User: What surface does this minibinder cover on its target, a DUF501 domain-containing protein from Actinomycetes?

Target: MTEPITPEEREVVARQLGRPPRALRAVAHRCPCGQPDVVQTSPRLEDGTPFPTLYYLTCPRAGAAASRLESTGRMREWQADLGTDPELAAGYRAAHEAYLAERDALGELPTRTTAGGMPDRVKCLHALAAHALAAGPGVNPVGDRAVAEMGQWWANGPCVRTPEDDGRASTAGSASDRGAERGRSRAGDEERA

Starting binder: QPLSDAIIREAFADLRRYPASGYALEWFVALYEVYPDSFRRYLKKRGRPDFDVEEYIREARRR

Predicted structure:
């Protein structure tokens, strides 16, 4: 279930991403720590450019957990399972149609491209986990596997610090960073999720 | 309402930089499906009028 984003939540998402969010509409899911971890985006960027992504995984700890699964060969394994398990394959095609239906309600695009390789490839567990978290269990069967295997990414503390936490931590690091700036982020849309 | 050359250039660059990325591929595919004529004109201007975009997509999907 999506909820309108607050100014405070928008700032949290910007810190999670390390950049201003693009086409941000709403928070689609919250981590057990209380912070956003999936956002809903518009089907077009501000300039009208198509943007097929509907759900974007924003929590860097969840993103790291998804990346671990990608690096261990899970995508190849689950891709192969689509070829040998007809119930899984049918559920994955249904997930693609559900994603399209929800995106079309926000604004139709003349493309059926969705996310994560749907309906017949497994190409991005970040995207599939984002869909599963936003839609709830039973909608995206490959995303459900990803979320289950990502574990409790929140268990070692929140992905972003509150202003109170930042106040406690900031004096420890300030002197060593004064002359060197790390203002440059990685290149624009280079994050995988 | 053609797609700008800058966006097409960015879609190609994004996919070259992150060839295994599902996001990069799906954005590229979505843009191409919506604006195939803009891609054709862009490629012609770049001296690549015979570039096979569909084969490029198929190759990226096999990764």
């Amino acid at each position: 279930m999506t909820e309108p984003i607050t100014p405070e939540e928008r700032e949290v998402v910007a810190r999670q991403l390390g950049r201003p969010p693009r086409a941000l509409r709403a928070v689609a899911h919250r981590c057990p720590c209380g912070q956003p971890d999936v956002v809903q985006t518009s089907p077009r960027l501000e300039d009208g450019t198509p943007f097929p992504t509907l759900y974007y995984l924003t929590c860097p700890r969840a993103g790291a957990a998804a990346s671990r699964l990608e690096s261990t060969g899970r995508m190849r394994e689950w891709q192969a399972d689509l070829g040998t398990d007809p119930e899984l394959a049918a559920g994955y095609r249904a997930a693609h149609e559900a994603y399209l239906a929800e995106r079309d309600a926000l604004g139709e695009l003349p493309t059926r491209t969705t996310a994560g390789g749907m309906p017949d490839r497994v190409k991005c567990l970040h995207a599939l986990a984002a869909h599963a978290l936003a839609a709830g269990p039973g909608v995206n069967p490959v995303g459900d596997r990803a979320v289950a295997e990502m574990g409790q990414w929140w268990a070692n503390g929140p992905c972003v610090r509150t202003p109170e936490d930042d106040g406690r931590a900031s004096t420890a690091g300030s002197a060593s960073d004064r002359g060197a700036e790390r203002g440059r982020s990685r290149a624009g849309d280079e994050e995988r999720a | 309402q053609p797609l700008s050359d800058a966006i097409i250039r960015e879609a190609f660059a994004d996919l070259r930089r992150y060839p295994a990325s599902g996001y990069a591929l799906e954005w590229f595919v979505a843009l191409y499906e919506v604006y195939p004529d803009s891609f054709r004109r862009y490629l012609k201007k770049r001296g690549r009028p015979d570039f096979d975009v569909e084969e490029y997509i198929r190759e990226a999907r096999r990764r």

Model: It covers mostly loops, including a proline-bearing stretch around target Pro50 and Pro52, a run from Pro110 to Gly117, and the basic Arg121 and Lys123. The 63-residue binder lays its second helix across the first two regions and brings its C-terminal end to the third. Every structure here, and every gain, loss or lack of change, is estimated by computation and has not been measured.

User: Briefly: Tyr23His in the binder, and binding?

Model: No real effect is predicted. Tyr23, on the second helix, rests against target Thr53, Tyr56, Ala127 and the C-terminal tail, whereas histidine only grazes Thr53. The binder shifts and its Tyr35 gains a hydrogen bond to target Arg44, which may offset the loss. The starting design remains the parent sequence.

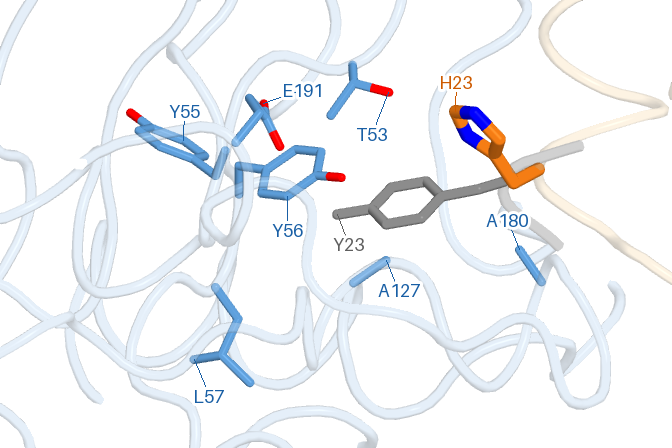
Tyr23His, with the old side chain in gray, the new one in orange, and target residues including Thr53, Tyr56 and Ala127 in blue. Each close-up shows one of several predicted models, with close polar atoms joined by dashes; only those that persist from model to model count as bonds in the text.

User: Rate Tyr23Phe/Glu26Gln as positive, negative, or null for affinity.

Model: Negative, by prediction. Phenylalanine keeps only the contact with target Arg192. Glutamine finds hydrogen bonds to target Thr53 and Thr114 but gives up those Glu26 makes to the backbone of target Gly116 and Gly117. Either substitution could be responsible.

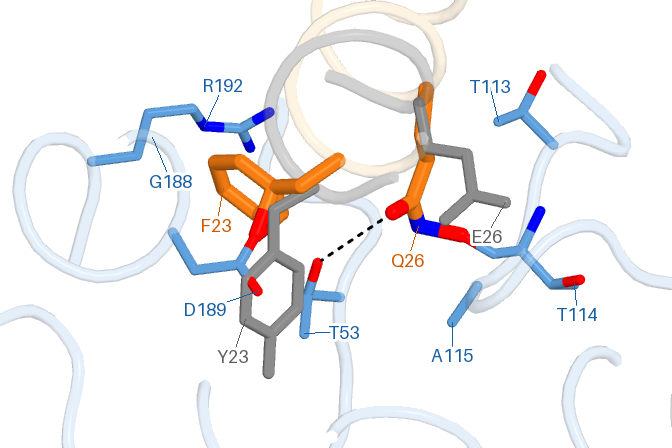
Tyr23Phe/Glu26Gln beside target Thr53, Thr113, Thr114 and Arg192.

User: Would you keep the Trp27Phe/Arg61Leu mutant or drop it?

Model: Drop it; modelled binding suffers. Binder Trp27 lies against target Pro52 and donates a hydrogen bond to the backbone of Pro50. Phenylalanine has no ring NH to donate, and it settles against target Thr49 and Phe51 as the binder moves. Leu61, on the fourth helix, preserves the backbone bond to target Arg121, so I suspect the tryptophan, though this pair cannot prove it.

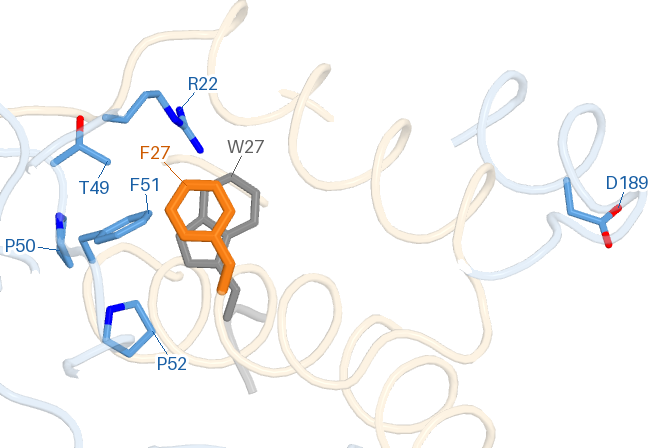
Trp27Phe with target Thr49, Pro50, Phe51 and Pro52.

User: Quick question: does Asp14Gly/Arg63Phe make the binder bind the target better?

Model: Yes, predicted binding goes up, and this becomes the parent sequence. Asp14, on the first helix, has no lasting contact, and glycine merely brushes target Arg192. Residue 63 bonds to target Lys123 through its backbone with either side chain. Elsewhere, binder Glu10 gains a salt bridge to target Arg22, and binder Tyr18 meets target Asp189. The benefit may be indirect, and neither substitution can claim it alone.

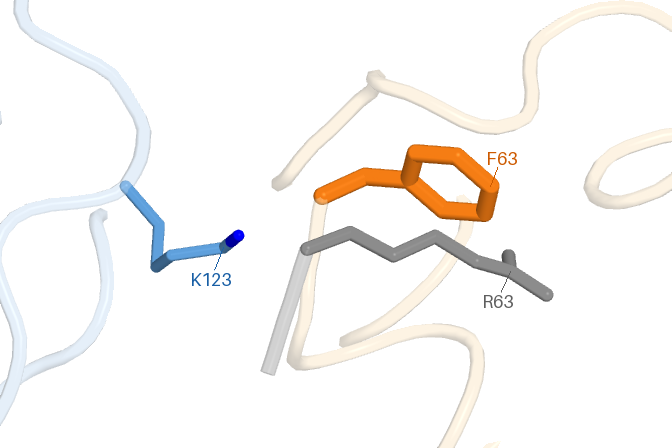
Arg63Phe next to target Lys123.

User: Briefly: Ala30Glu/Val34Arg and binding?

Model: Impairs it severely in the prediction. In the parent sequence, Ala30 sits on target Pro52, and Val34 on target Pro50, Pro110 and Thr111. The mutant cannot be placed reliably, so its contacts are unknown. Long, charged side chains plausibly fit badly against this close, proline-rich surface.

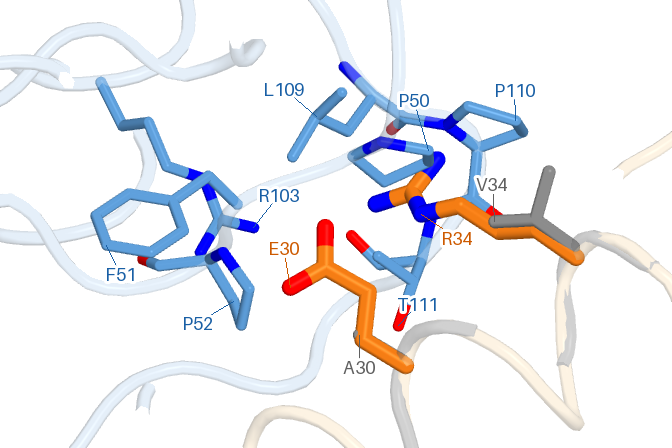
Ala30Glu/Val34Arg laid onto the parent's pose, near target Pro50, Pro52, Pro110 and Thr111.

User: Is Glu26Leu/Arg61Asp positive, negative, or null for affinity?

Model: Most likely negative, as computed. Leu26 touches target Pro52, Thr113 and Thr114, but its side chain cannot hydrogen-bond to the target's glycines. Asp61 adds a salt bridge with target Arg121, while binder Phe63 loses its backbone bond to target Lys123. The new charge pair apparently does not cover the losses.

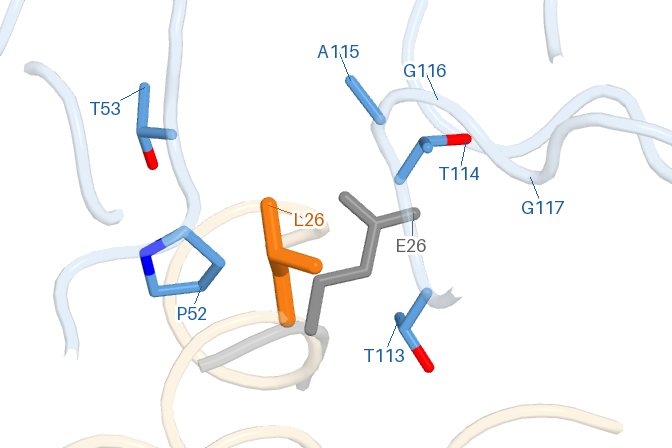
Glu26Leu with target Pro52, Thr113, Gly116 and Gly117.

User: Would you keep or drop Glu26Leu by itself?

Model: Drop it; binding is expected to weaken. The binder shifts, and leucine lies against target Pro52, Thr53 and Thr113 through Ala115, yet the bonds to Gly116 and Gly117 are gone. A carboxylate suits exposed backbone NH groups, and broader nonpolar contact seems a poor replacement.

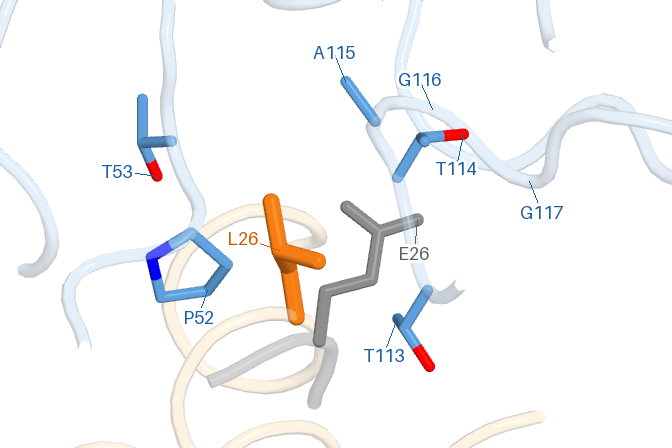
Glu26Leu beside target Pro52, Thr53 and the loop from Thr113 to Gly117.

User: Does Tyr23Lys/Phe63Leu make it bind better?

Model: No, it is predicted to bind far worse, with no trustworthy placement on the target. In the parent sequence, Tyr23 nestles among target Thr53, Tyr56, Cys124 and Ala127, and Phe63 makes a backbone bond to target Lys123. Putting a charge in the tyrosine's niche could be costly, but Phe63Leu may contribute too.

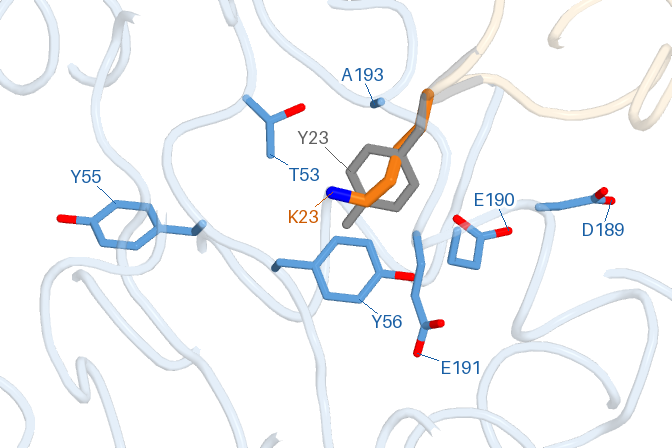
Tyr23Lys laid onto the parent's pose, near target Thr53, Tyr55 and Tyr56.

User: Briefly: Arg61Asp alone and binding?

Model: No effect to speak of in the model, so the parent sequence stays. Aspartate keeps the backbone bond to target Lys123 and adds a backbone bond and a salt bridge to Arg121. The charge suits this basic patch, but the binder shifts and its Tyr18 leaves target Asp189, perhaps cancelling the benefit.

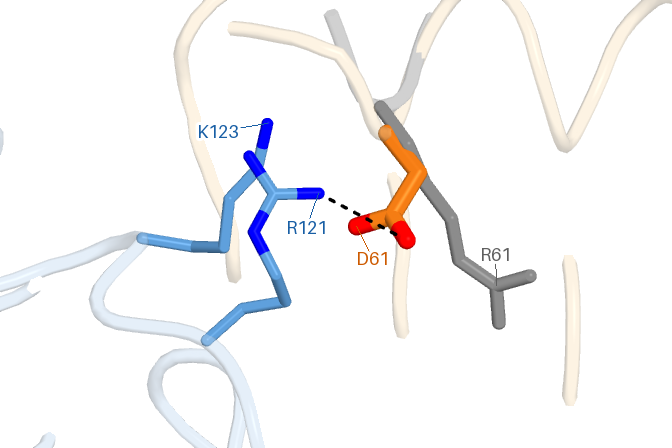
Arg61Asp with target Arg121 and Lys123.

User: Rate Ala20Asp as positive, negative, or null.

Model: Null is the prediction. This binder residue sits in the loop before the second helix. Alanine skims target Lys123 and Arg186, and aspartate skims Lys123 and Arg184, without forming a salt bridge.

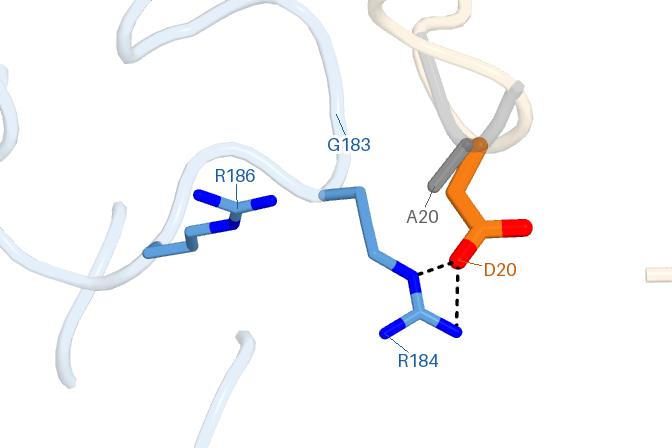
Ala20Asp near target Gly183, Arg184 and Arg186.

User: Keep or drop the Glu26Leu/Phe63Arg mutant?

Model: Drop it; computed binding suffers badly. Leucine again forfeits the bonds to target Gly116 and Gly117, and binder Val34 loses touch with target Thr111. The fall is larger than for Glu26Leu alone, suggesting that Phe63 helps in this background. Its contacts don't show why, since arginine keeps the same backbone bond to target Lys123.

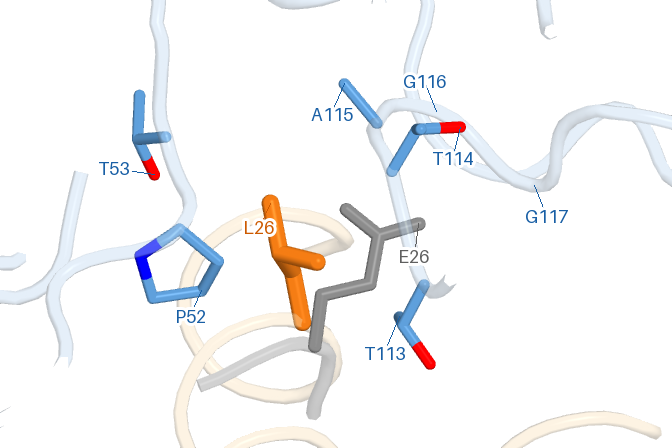
Glu26Leu among target Thr53, Thr113, Ala115, Gly116 and Gly117.

User: Quick question: does Gly14Asp/Ala30Val improve binding?

Model: Yes, modelled binding rises, making this the new parent sequence. Where Ala30 reaches only target Pro52, valine also reaches Thr111 and Thr113, as though a slightly larger nonpolar group fills spare room. The binder repositions, and the restored Asp14 forms a salt bridge with target Arg22, which binder Trp27 now touches too. Binder Glu26 loses its bond to target Gly117. Both substitutions look useful, but their shares cannot be separated.

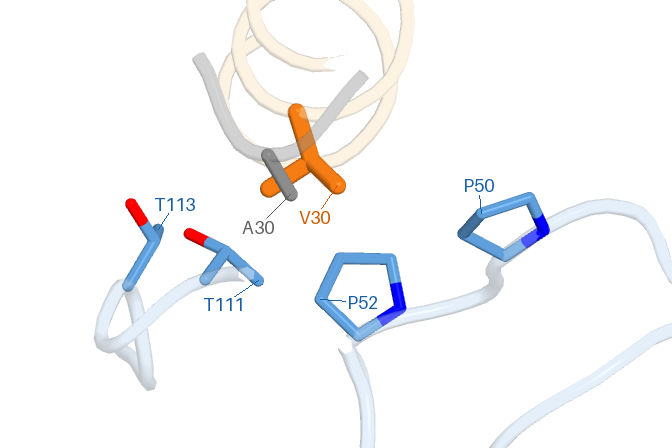
Ala30Val with target Pro50, Pro52, Thr111 and Thr113.

User: Briefly: Arg61Asp on this parent sequence?

Model: It improves predicted binding and is carried forward. Arginine offers only a backbone bond to target Lys123. Aspartate retains that and forms salt bridges with both Arg121 and Lys123, while binder Glu26 regains target Gly117. The same substitution is neutral in the earlier background, so the repositioned binder may be what lets the acid engage both charges.

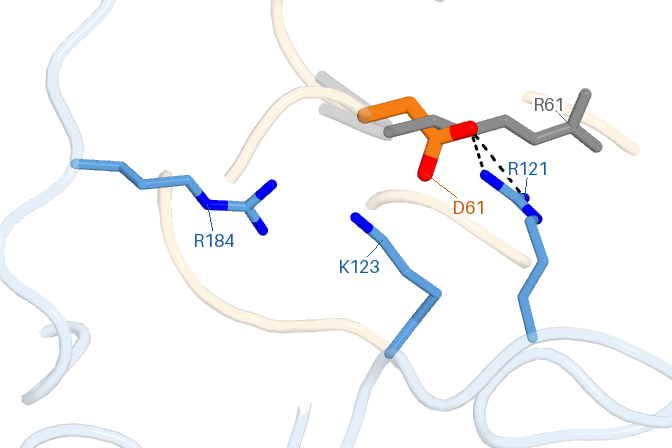
Arg61Asp beside target Arg121, Lys123 and Arg184.

User: How would you rate Tyr23Met for affinity: positive, negative, or null?

Model: Negative, according to the model. Tyr23 now fits against target Thr53, Tyr56, His126 and Ala127, and hydrogen-bonds to the backbone of Tyr55 and Leu57. Methionine touches target Tyr56, Cys124 and Ala127 but has neither ring nor hydroxyl. Those backbone bonds are absent in the starting design, which may be why histidine is tolerated there.

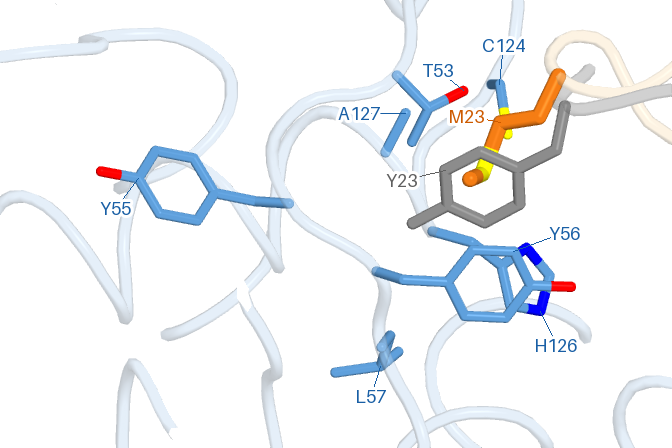
Tyr23Met with target Tyr55, Tyr56, Leu57, His126 and Ala127.

User: Would you keep Leu43Ile/Glu59Pro or drop it?

Model: Drop it; expected binding falls. Neither binder position has a lasting target contact before or after. Still, the binder moves, its Asp61 loses both salt bridges, and its Glu26 lets go of target Gly117. Proline may distort the fourth helix, which carries Asp61, although an effect of Ile43 in the third helix cannot be excluded.

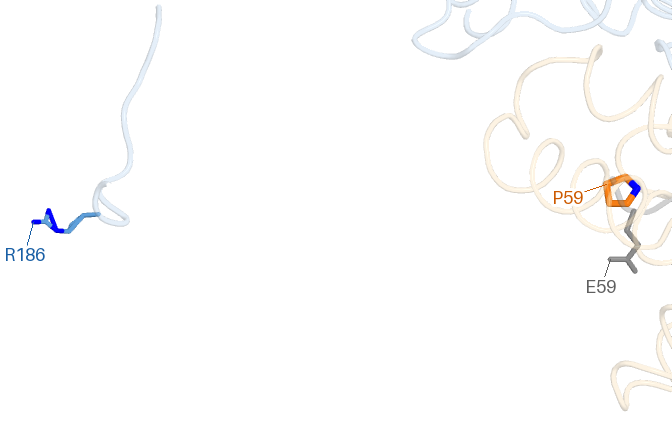
Glu59Pro with target Arg186.

User: Does Trp27Leu/Asp61Ile bind the target better?

Model: No, it binds much worse in the prediction. Leu27 still touches target Phe51 and Pro52 but loses Arg22 and the hydrogen bond to Pro50. Ile61 rests on target Arg121 with no charge to pair. The binder shifts, and its Glu10 and Asp14 both lose their salt bridges to target Arg22. Weakening separate anchors together probably explains the size of the fall.

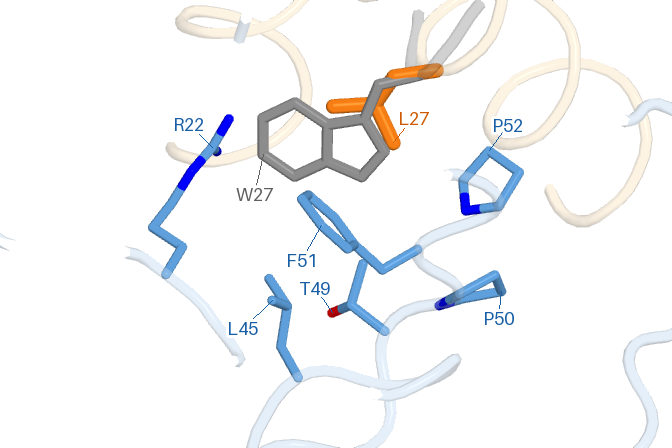
Trp27Leu among target Arg22, Pro50, Phe51 and Pro52.

User: Briefly: Ala20Asp in the current background?

Model: No computed effect, so it is not adopted. Alanine has no persistent partner here, and aspartate only brushes target Arg186 and Ala187 as the binder shifts. The position seems peripheral.

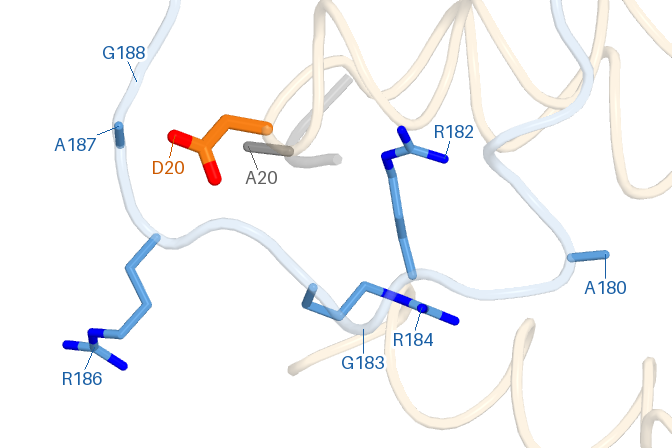
Ala20Asp near target Arg184, Arg186 and Ala187.

User: Rate Ala20Asp/Phe63Arg as positive, negative, or null.

Model: Most likely null, as modelled, and the parent sequence stands. Residue 20 holds no lasting contact either way. Phe63 only skims target Met75 and Lys123, and arginine skims Lys123, so any earlier advantage of phenylalanine is not evident here.

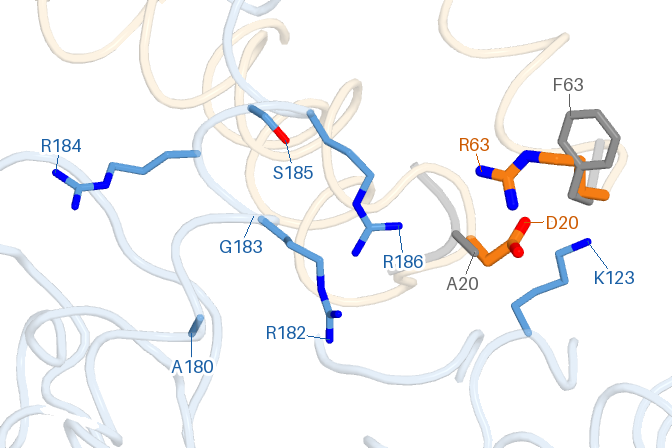
Ala20Asp/Phe63Arg with target Lys123, Arg184 and Arg186.

User: Which design comes out best overall?

Model: The one carrying Ala30Val/Arg61Asp/Arg63Phe, with position 14 back at its original aspartate. It is predicted to bind far better than the starting design, and its interface is modelled with confidence.

Final binder: QPLSDAIIREAFADLRRYPASGYALEWFVVLYEVYPDSFRRYLKKRGRPDFDVEEYIREADRF

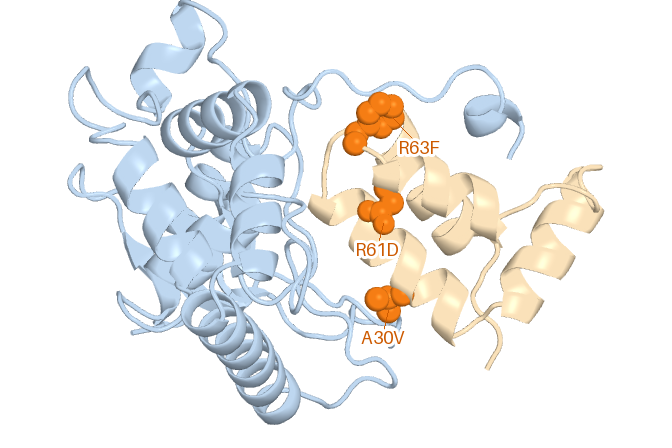
The whole final complex, with the target in pale blue, the binder in pale orange, and the side chains that differ from the start as orange spheres.

User: So what does this target want from a binder?

Model: The predictions favor a second helix that combines close packing with hydrogen bonds to the target's backbone. That means tyrosine at binder position 23 for target Tyr55 and Leu57, glutamate at 26 for target Gly116 and Gly117, and tryptophan at 27 for target Pro50. Compact nonpolar side chains, such as valine at 30 and 34, suit the target's nearby prolines and threonines.

Around that core they favor acids: binder Glu10 and Asp14 facing target Arg22, and binder Asp61 where it can reach both target Arg121 and Lys123. Binder position 20 accepts alanine or aspartate, and the value of phenylalanine at 63 seems to depend on the background.

They disfavor leucine at 26 and methionine at 23. On the less direct evidence of paired substitutions, they also argue against lysine at 23, smaller side chains at 27, long charged ones at 30 and 34, and proline in the fourth helix.